The starting design is a 122-residue nanobody directed at a Bacillales protein annotated as a group-specific protein. It lies across a surface made mostly of the target's strands, and all three CDR loops take part. Structures and binding effects throughout are computed predictions, and none has been tested by experiment.

Target sequence: MKNNIALQLPVYTNTHDAFPIPIGDKYDYWLPLAEGFLSKANAIEVHCWNEEKEISEELVTLHKEAFQVEKEENLTIFKGSKTTAITEYLLNDFASENGRFKWFTVNFLMDEETLFHSGHWATELFMPNLSDEEIEFIKSVIPEGTNLHIY

Starting nanobody: QVQLQESGGGLVQAGGSLRLSCAASGNIFSSFAMGWYRQAPGKEREFVASIYYEGITIYADSVKGRFTISRDNAKNTVYLQMNSLKPEDTAVYYCAVGAYLGPRNPGLALYWGQGTQVTVSS

Predicted starting complex, target first:
């Protein structure tokens, strides 16, 4: 029997904007979690707010042939197969020069089913259909104070 | 604890319109989808529509083009505008909140409302 995890990291915001920043100003949980679930995936989806022009343009410039690009009024959605280049990018180049996480949404999929969802710049995560071993691994990686639902 | 309060159900003639609302009280994750399922007498609960924080929508095929889902993120409230209603739309409509709401995995909703009756007379 498998369980699901929905979690929200402890965050703060600066007085000038509503951007959620993990307490401790670090994304140490990203690589171990993302690497594990991305290894099982065959497709990737990234959502960027159009206001974050540098981020969406970076994806277009680096990986335009790898993605189907769907533009909405305020959001650009990048969908494509997992490639080595995209894997390296997502695992290693997730932070901007100001230290903030780059992508509003990142989804790892297998055959159109979600394996891993990162929302709100990696501060809210969802992982369905987990084994007990996977649940314990996730608990070992996430910061103390994380609001966790196992269901 | 999160509680979901539906409103807007009722009786309407075929071809008519209704607008359902559902407000979430309590702390929900911003990334959770909000949406609607429905259950007609003698049938299983089925997906109707959902919407994510960033505006991404999913619709069941049976309602595409007739129903429109929207949300007010500041109020944690989801709306379902139902146009061109048919007798087969008659059901109890349930508000749902969770990390994924769609036709494939209905068990992934974390919170459910009590339901609101929609009856479409011919």
């Amino acid at each position: 029997m498998k369980n699901n995890i929905a979690l929200q990291l402890p965050v703060y915001t600066n007085t000038h904007d509503a951007f959620p920043i993990p307490i401790g100003d670090k994304y140490d949980y990203w690589l171990p979690l993302a690497e594990g679930f991305l290894s099982k995936a065959n497709a990737i989806e990234v959502h960027c707010w159009n206001e974050e022009k540098e981020i969406s343009e970076e994806l277009v410039t680096l990986h335009k042939e790898a993605f189907q690009v769907e533009k909405e009024e305020n959001l650009t959605i990048f969908k494509g197969s997992k490639t080595t280049a995209i894997t390296e990018y997502l695992l290693n180049d997730f932070a901007s020069e100001n230290g903030r996480f780059k992508w509003f949404t990142v989804n790892f999929l297998m055959d159109e089913e979600t394996l891993f969802h990162s929302g709100h710049w990696a501060t809210e995560l969802f992982m369905p259909n987990l084994s007990d071993e996977e649940i314990e691994f996730i608990k070992s990686v996430i910061p103390e104070g994380t609001n966790l639902h196992i269901y | 604890q999160v509680q979901l309060q539906e409103s807007g159900g009722g009786l309407v003639q075929a071809g008519g319109s209704l607008r359902l609302s559902c407000a979430a009280s309590g702390n929900i994750f911003s990334s959770f989808a909000m949406g609607w399922y429905r259950q007609a007498p003698g049938k299983e609960r089925e997906f109707v529509a959902s919407i994510y924080y960033e505006g991404i929508t999913i619709y069941a095929d049976s309602v595409k083009g007739r129903f429109t889902i929207s949300r007010d993120n500041a109020k944690n409230t989801v709306y379902l505008q139902m146009n061109s209603l048919k007798p087969e739309d008659t059901a109890v409509y349930y508000c749902a909140v969770g990390a994924y709401l769609g036709p494939r995995n209905p068990g992934l909703a974390l919170y459910w409302g009590q339901g609101t009756q929609v009856t479409v007379s011919s």

Residues are numbered sequentially along each chain, without an antibody numbering scheme. In the binder's CDR1, F29 rests against target A6, L7, Q8, E124, N147 and H149. Binder S30 and S31 hydrogen-bond to target E124, S30 also touches target H120, and binder F32 meets target A6. In CDR2, Y53 lies against target F104 and H120, E54 hydrogen-bonds to target H47 and T105 while touching W49, L75 and F104, and I56 sits by target H47, L75 and I77. In CDR3, A99 touches target F126, the L108 backbone hydrogen-bonds to target Y151, and L110 leans on target H149 and Y151.

Each design changes the binder and is compared with the parent sequence, meaning the best one up to that point.

The first design makes the CDR3 change A99P, and the modelled interface improves greatly. Alanine touches only target F126, whereas proline keeps that contact and also reaches target A6 and Y151. Its ring offers more nonpolar surface to these neighbours and restricts the backbone, which may help hold the loop in a suitable shape. P99 enters the parent sequence.

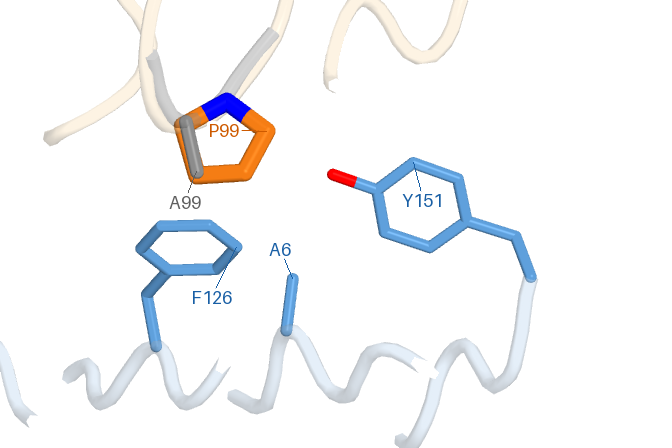
A99P beside target A6, F126 and Y151, with the old side chain in gray, the new one in orange and target residues in blue. Dashes in these pictures mark polar contacts in a single prediction; the discussion ignores those that don't recur across predictions.

With F29I and S31H together in CDR1, predicted binding is sharply reduced. The model can no longer place the nanobody with confidence, so there are no dependable new contacts to inspect. The pair removes both the aromatic ring that spans the patch from target A6 to H149 and the serine hydroxyl at target E124. Either loss could matter, and this design cannot separate them. Both changes are dropped.

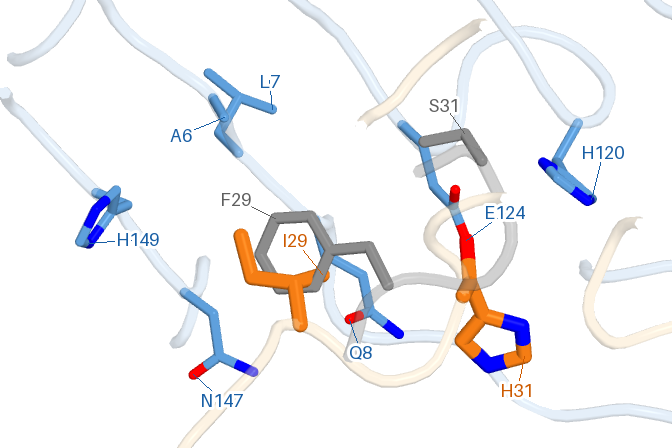
F29I and S31H, shown with target A6, L7, Q8, H120, E124, N147 and H149.

Y53W, in CDR2, makes the nanobody much less likely to bind, by the model. In the parent sequence the tyrosine rests on target H120. Tryptophan keeps this contact and adds target W49, so the contacts alone do not explain the decline. The larger ring system may be awkward to accommodate here. Y53 stays.

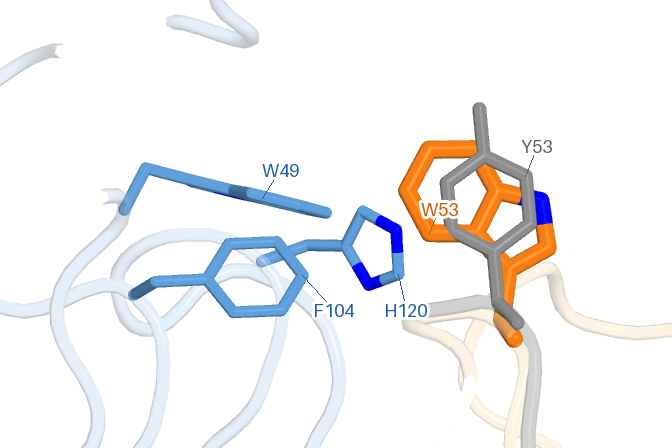
Y53W among target W49, F104 and H120.

The next design carries S30K in CDR1, and the modelled interface deteriorates severely. Serine sits against target H120 and hydrogen-bonds to target E124 through its backbone. Lysine makes no consistent contact, and the nanobody adopts a different pose. A positive charge near a glutamate might look attractive, but the long side chain probably does not fit where the loop runs so close to the target. The parent sequence keeps S30.

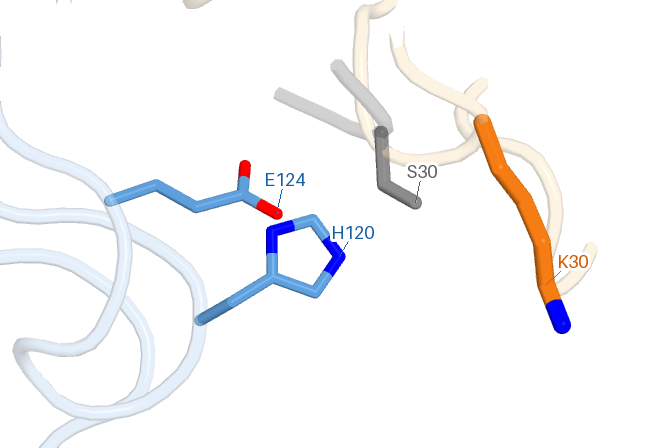
S30K near target H120 and E124.

Y100V and R104N, both in CDR3, together improve predicted binding. Valine retains the tyrosine's contact with target F126 and adds target T114. Asparagine gives up the arginine's contact with target E113 and finds no lasting replacement, while binder P99 loses touch with target A6 and Y151. A compact hydrophobic residue may sit more comfortably beside F126, but the gain cannot be assigned to either change alone. Both are carried forward.

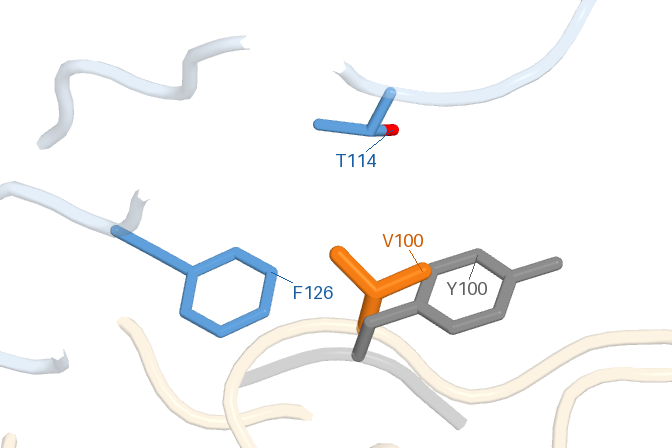
Y100V with target T114 and F126.

Adding a hydroxyl to a CDR1 ring through F32Y causes a large drop in predicted binding. Phenylalanine touches target A6. Tyrosine does too, and it also contacts and hydrogen-bonds to target H149. These contacts give no clear reason for the drop. One possibility is that the new bond does not repay the cost of stripping water from the hydroxyl and making room for it. F32 is retained.

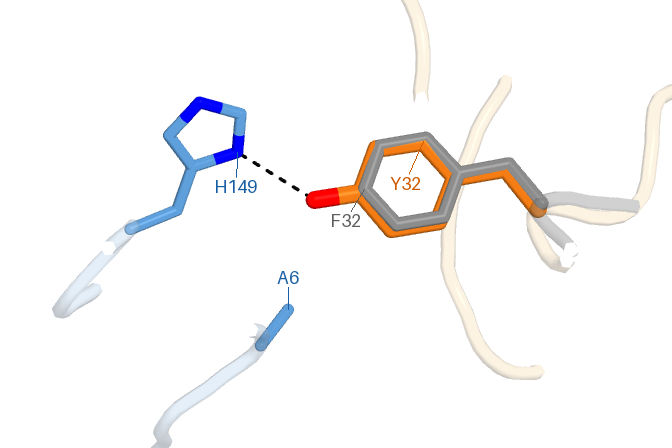
F32Y beside target A6 and H149.

The CDR3 pair L110F and Y111F leaves a design that is far less likely to bind, by the model. F110 meets the same target residues as the leucine, H149 and Y151. Y111 only grazes target H149, and F111 has no persistent contact. So small a shift in contacts does not account for the result, which could come from the bulkier shape at 110, the missing hydroxyl at 111, or both. Neither change is kept.

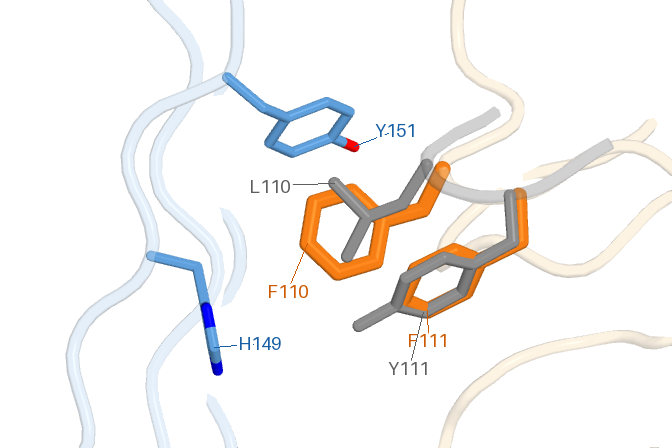
L110F and Y111F with target H149 and Y151.

When L110R is made alone, predicted binding is strongly reduced. Leucine supplies a branched nonpolar surface to the rings of target H149 and Y151, while the arginine design yields no reliable placement on the target. A long, charged side chain is probably a poor substitute against these rings. L110 remains in the parent sequence.

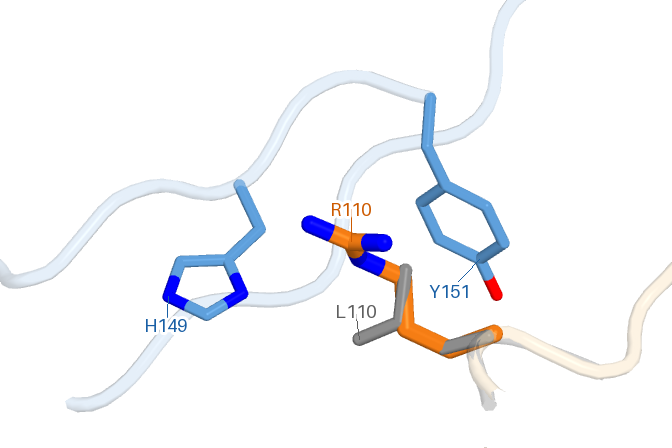
L110R next to target H149 and Y151.

With S31V in CDR1, the modelled interface deteriorates drastically. Serine nestles against target E124 and hydrogen-bonds to it through both backbone and side chain. With valine, the model does not settle on a trustworthy pose. Valine has no hydroxyl to offer the glutamate and branches right next to the backbone, so both its chemistry and its shape may be unsuitable. The change is discarded.

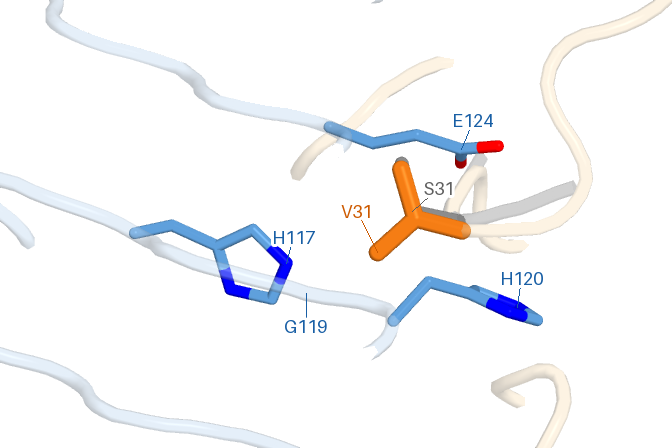
S31V among target H117, G119, H120 and E124.

L108F, in CDR3, gives a design that is more likely to bind, by the model. In the parent sequence, leucine touches target F126 and forms a backbone hydrogen bond to target Y151. Phenylalanine preserves both and extends to target P128, and the backbone of binder G107 gains a hydrogen bond to target N4. Aromatic rings pair well with both phenylalanine and proline, so the broader side chain plausibly covers this nonpolar patch more fully. F108 joins the parent sequence.

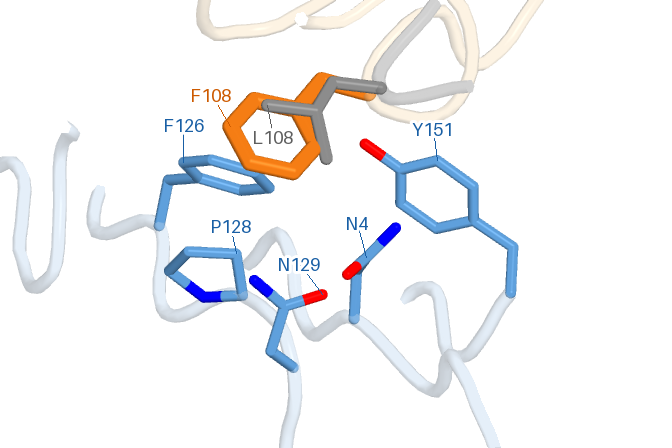
L108F with target N4, F126, P128, N129 and Y151.

The polar CDR1 change S31N reduces predicted binding. Asparagine stays against target E124 and keeps the bond made by its own backbone. Its side chain, however, hydrogen-bonds to target H117 and the E124 backbone, replacing serine's bond to the glutamate side chain. Elsewhere, binder Y53 gains contact with target W49 and binder E54 bonds to target T105. That these additions fail to compensate suggests that serine's small size and particular bond to E124 matter more than polarity in general. S31 stays.

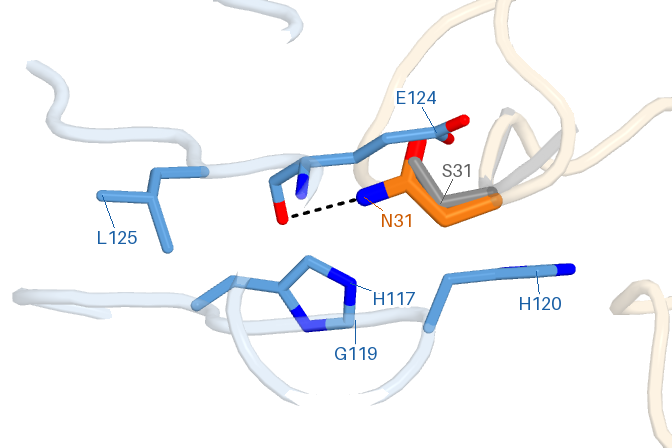
S31N beside target H117, G119, H120, E124 and L125.

Combining F29P and S31G in CDR1 makes the modelled interface deteriorate heavily. Of the phenylalanine's broad footprint, proline retains only target Q8, and glycine keeps only the backbone bond to target E124. Between them, binder S30 loses its hold on target H120 and E124, although binder P99 regains target A6. Much of CDR1 appears to disengage, through lost side chains or altered backbone preferences, and the share due to each change is unknown. The parent sequence is unaltered.

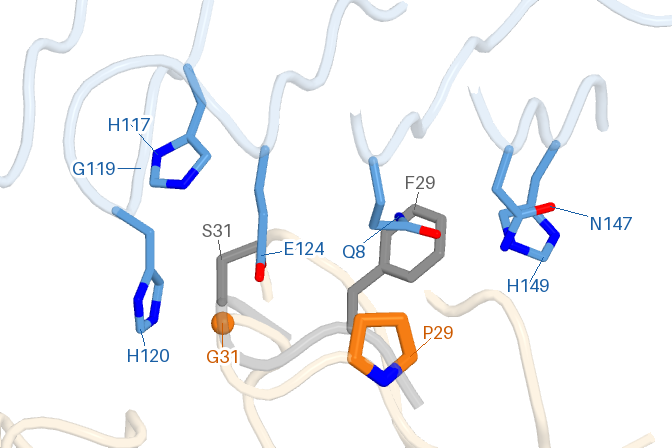
F29P and S31G with target Q8, H117, G119, H120, E124, N147 and H149.

F29T on its own makes the design less likely to bind, by the model. Threonine touches only target Q8, giving up A6, L7, E124, N147 and H149, and binder S30 again loses target H120 and E124. New contacts from binder S31 to target H120, I56 to target E72 and P99 to target A6 do not make up the difference. The large ring at 29 therefore seems both to cover its own patch and to position the neighbouring serine. F29 is kept.

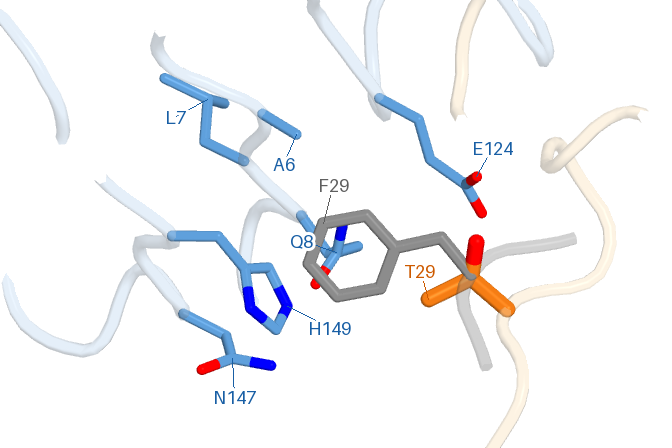
F29T with target A6, L7, Q8, E124, N147 and H149.

V100I lengthens a CDR3 side chain by one carbon, and predicted binding is essentially unchanged. In this comparison valine touches target F126, and isoleucine touches both F126 and T114. Meanwhile, the hydrogen bonds from binder E54 to target H47 and from binder G107 to target N4 disappear. The position seems to accept either branched hydrophobic residue, and the parent sequence continues with V100.

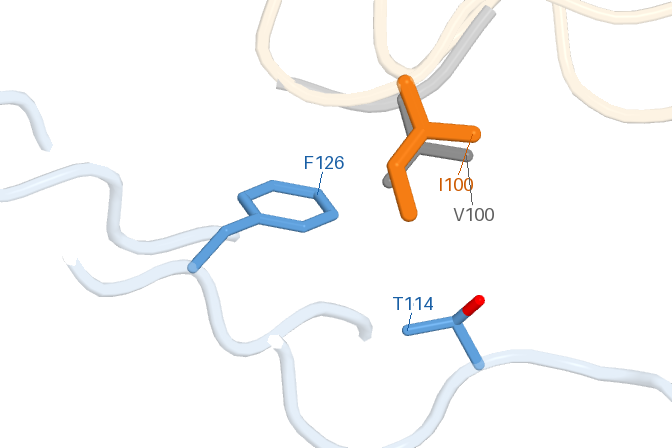
V100I beside target T114 and F126.

S31L in CDR1 lowers predicted binding by a wide margin. Leucine lies against target H117 and E124 and keeps the backbone bond to E124, but it cannot make serine's side-chain hydrogen bond. Binder F29 also loses contact with E124. As with valine and asparagine, a larger residue replaces the hydroxyl, which supports the inference that this site wants a small donor for the glutamate. The change is not adopted.

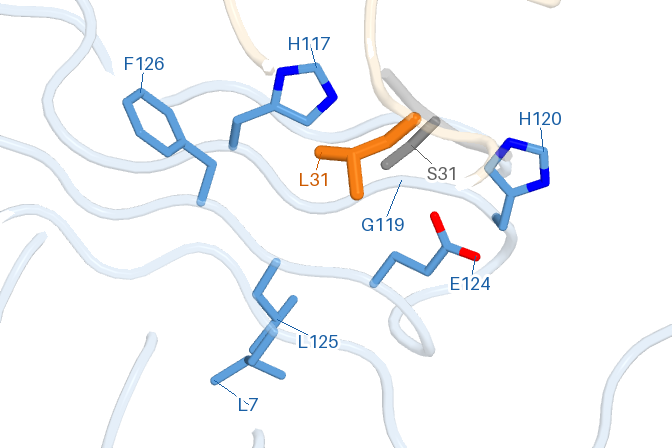
S31L among target L7, H117, G119, H120, E124, L125 and F126.

With G107R in CDR3, the modelled interface holds about level. Arginine preserves glycine's backbone hydrogen bond to target N4 and adds a bond to the backbone of target K2. There is evidently room for a long side chain in the model, though the extra bond may only offset the cost of immobilizing it. G107 stays.

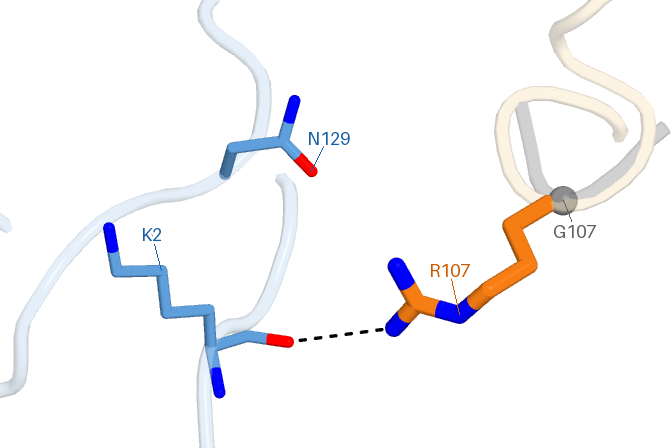
G107R near target K2 and N129.

The best design overall carries A99P, Y100V, R104N and L108F, all in CDR3. Its predicted binding is much improved over the starting nanobody, and the model is confident in its interface.

Final nanobody: QVQLQESGGGLVQAGGSLRLSCAASGNIFSSFAMGWYRQAPGKEREFVASIYYEGITIYADSVKGRFTISRDNAKNTVYLQMNSLKPEDTAVYYCAVGPVLGPNNPGFALYWGQGTQVTVSS

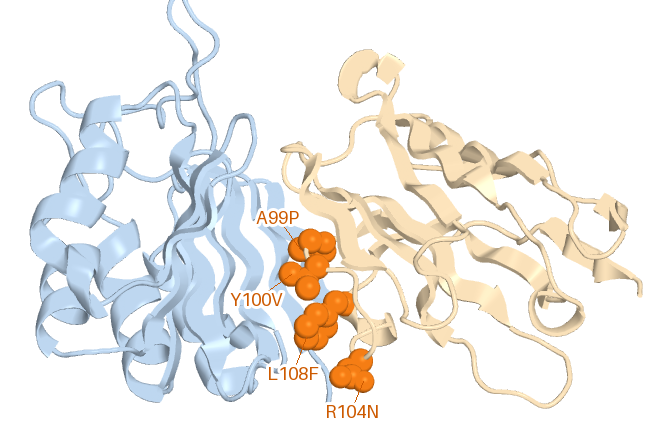
The whole final complex, with the target in pale blue, the binder in pale orange and side chains that differ from the start as orange spheres.

The predictions favor a binder that keeps CDR1 closely fitted to the target. That means a broad aromatic ring at binder 29 over the patch around target A6, Q8 and H149, small serines at 30 and 31 to hydrogen-bond with target E124, and phenylalanine rather than tyrosine at 32. In CDR2, tyrosine is preferred to tryptophan at 53, against target H120. Binder E54 and I56 supply contacts around target H47, W49, L75, I77 and F104, though alternatives there are untested.

In CDR3, the predictions favor nonpolar side chains gathered around target F126: proline at 99, valine or isoleucine at 100 (both assessed alongside N104), and phenylalanine at 108, which also reaches target P128. The backbone at 108 bonds to target Y151, and leucine at 110 covers target H149 and Y151, while position 107 tolerates either glycine or arginine. The changes they disfavor are shrinking the ring at 29, enlarging either serine, and putting a long positive side chain at 30 or 110. Extra contacts or hydrogen bonds, as at 31, 32 and 53, do not by themselves improve predicted binding.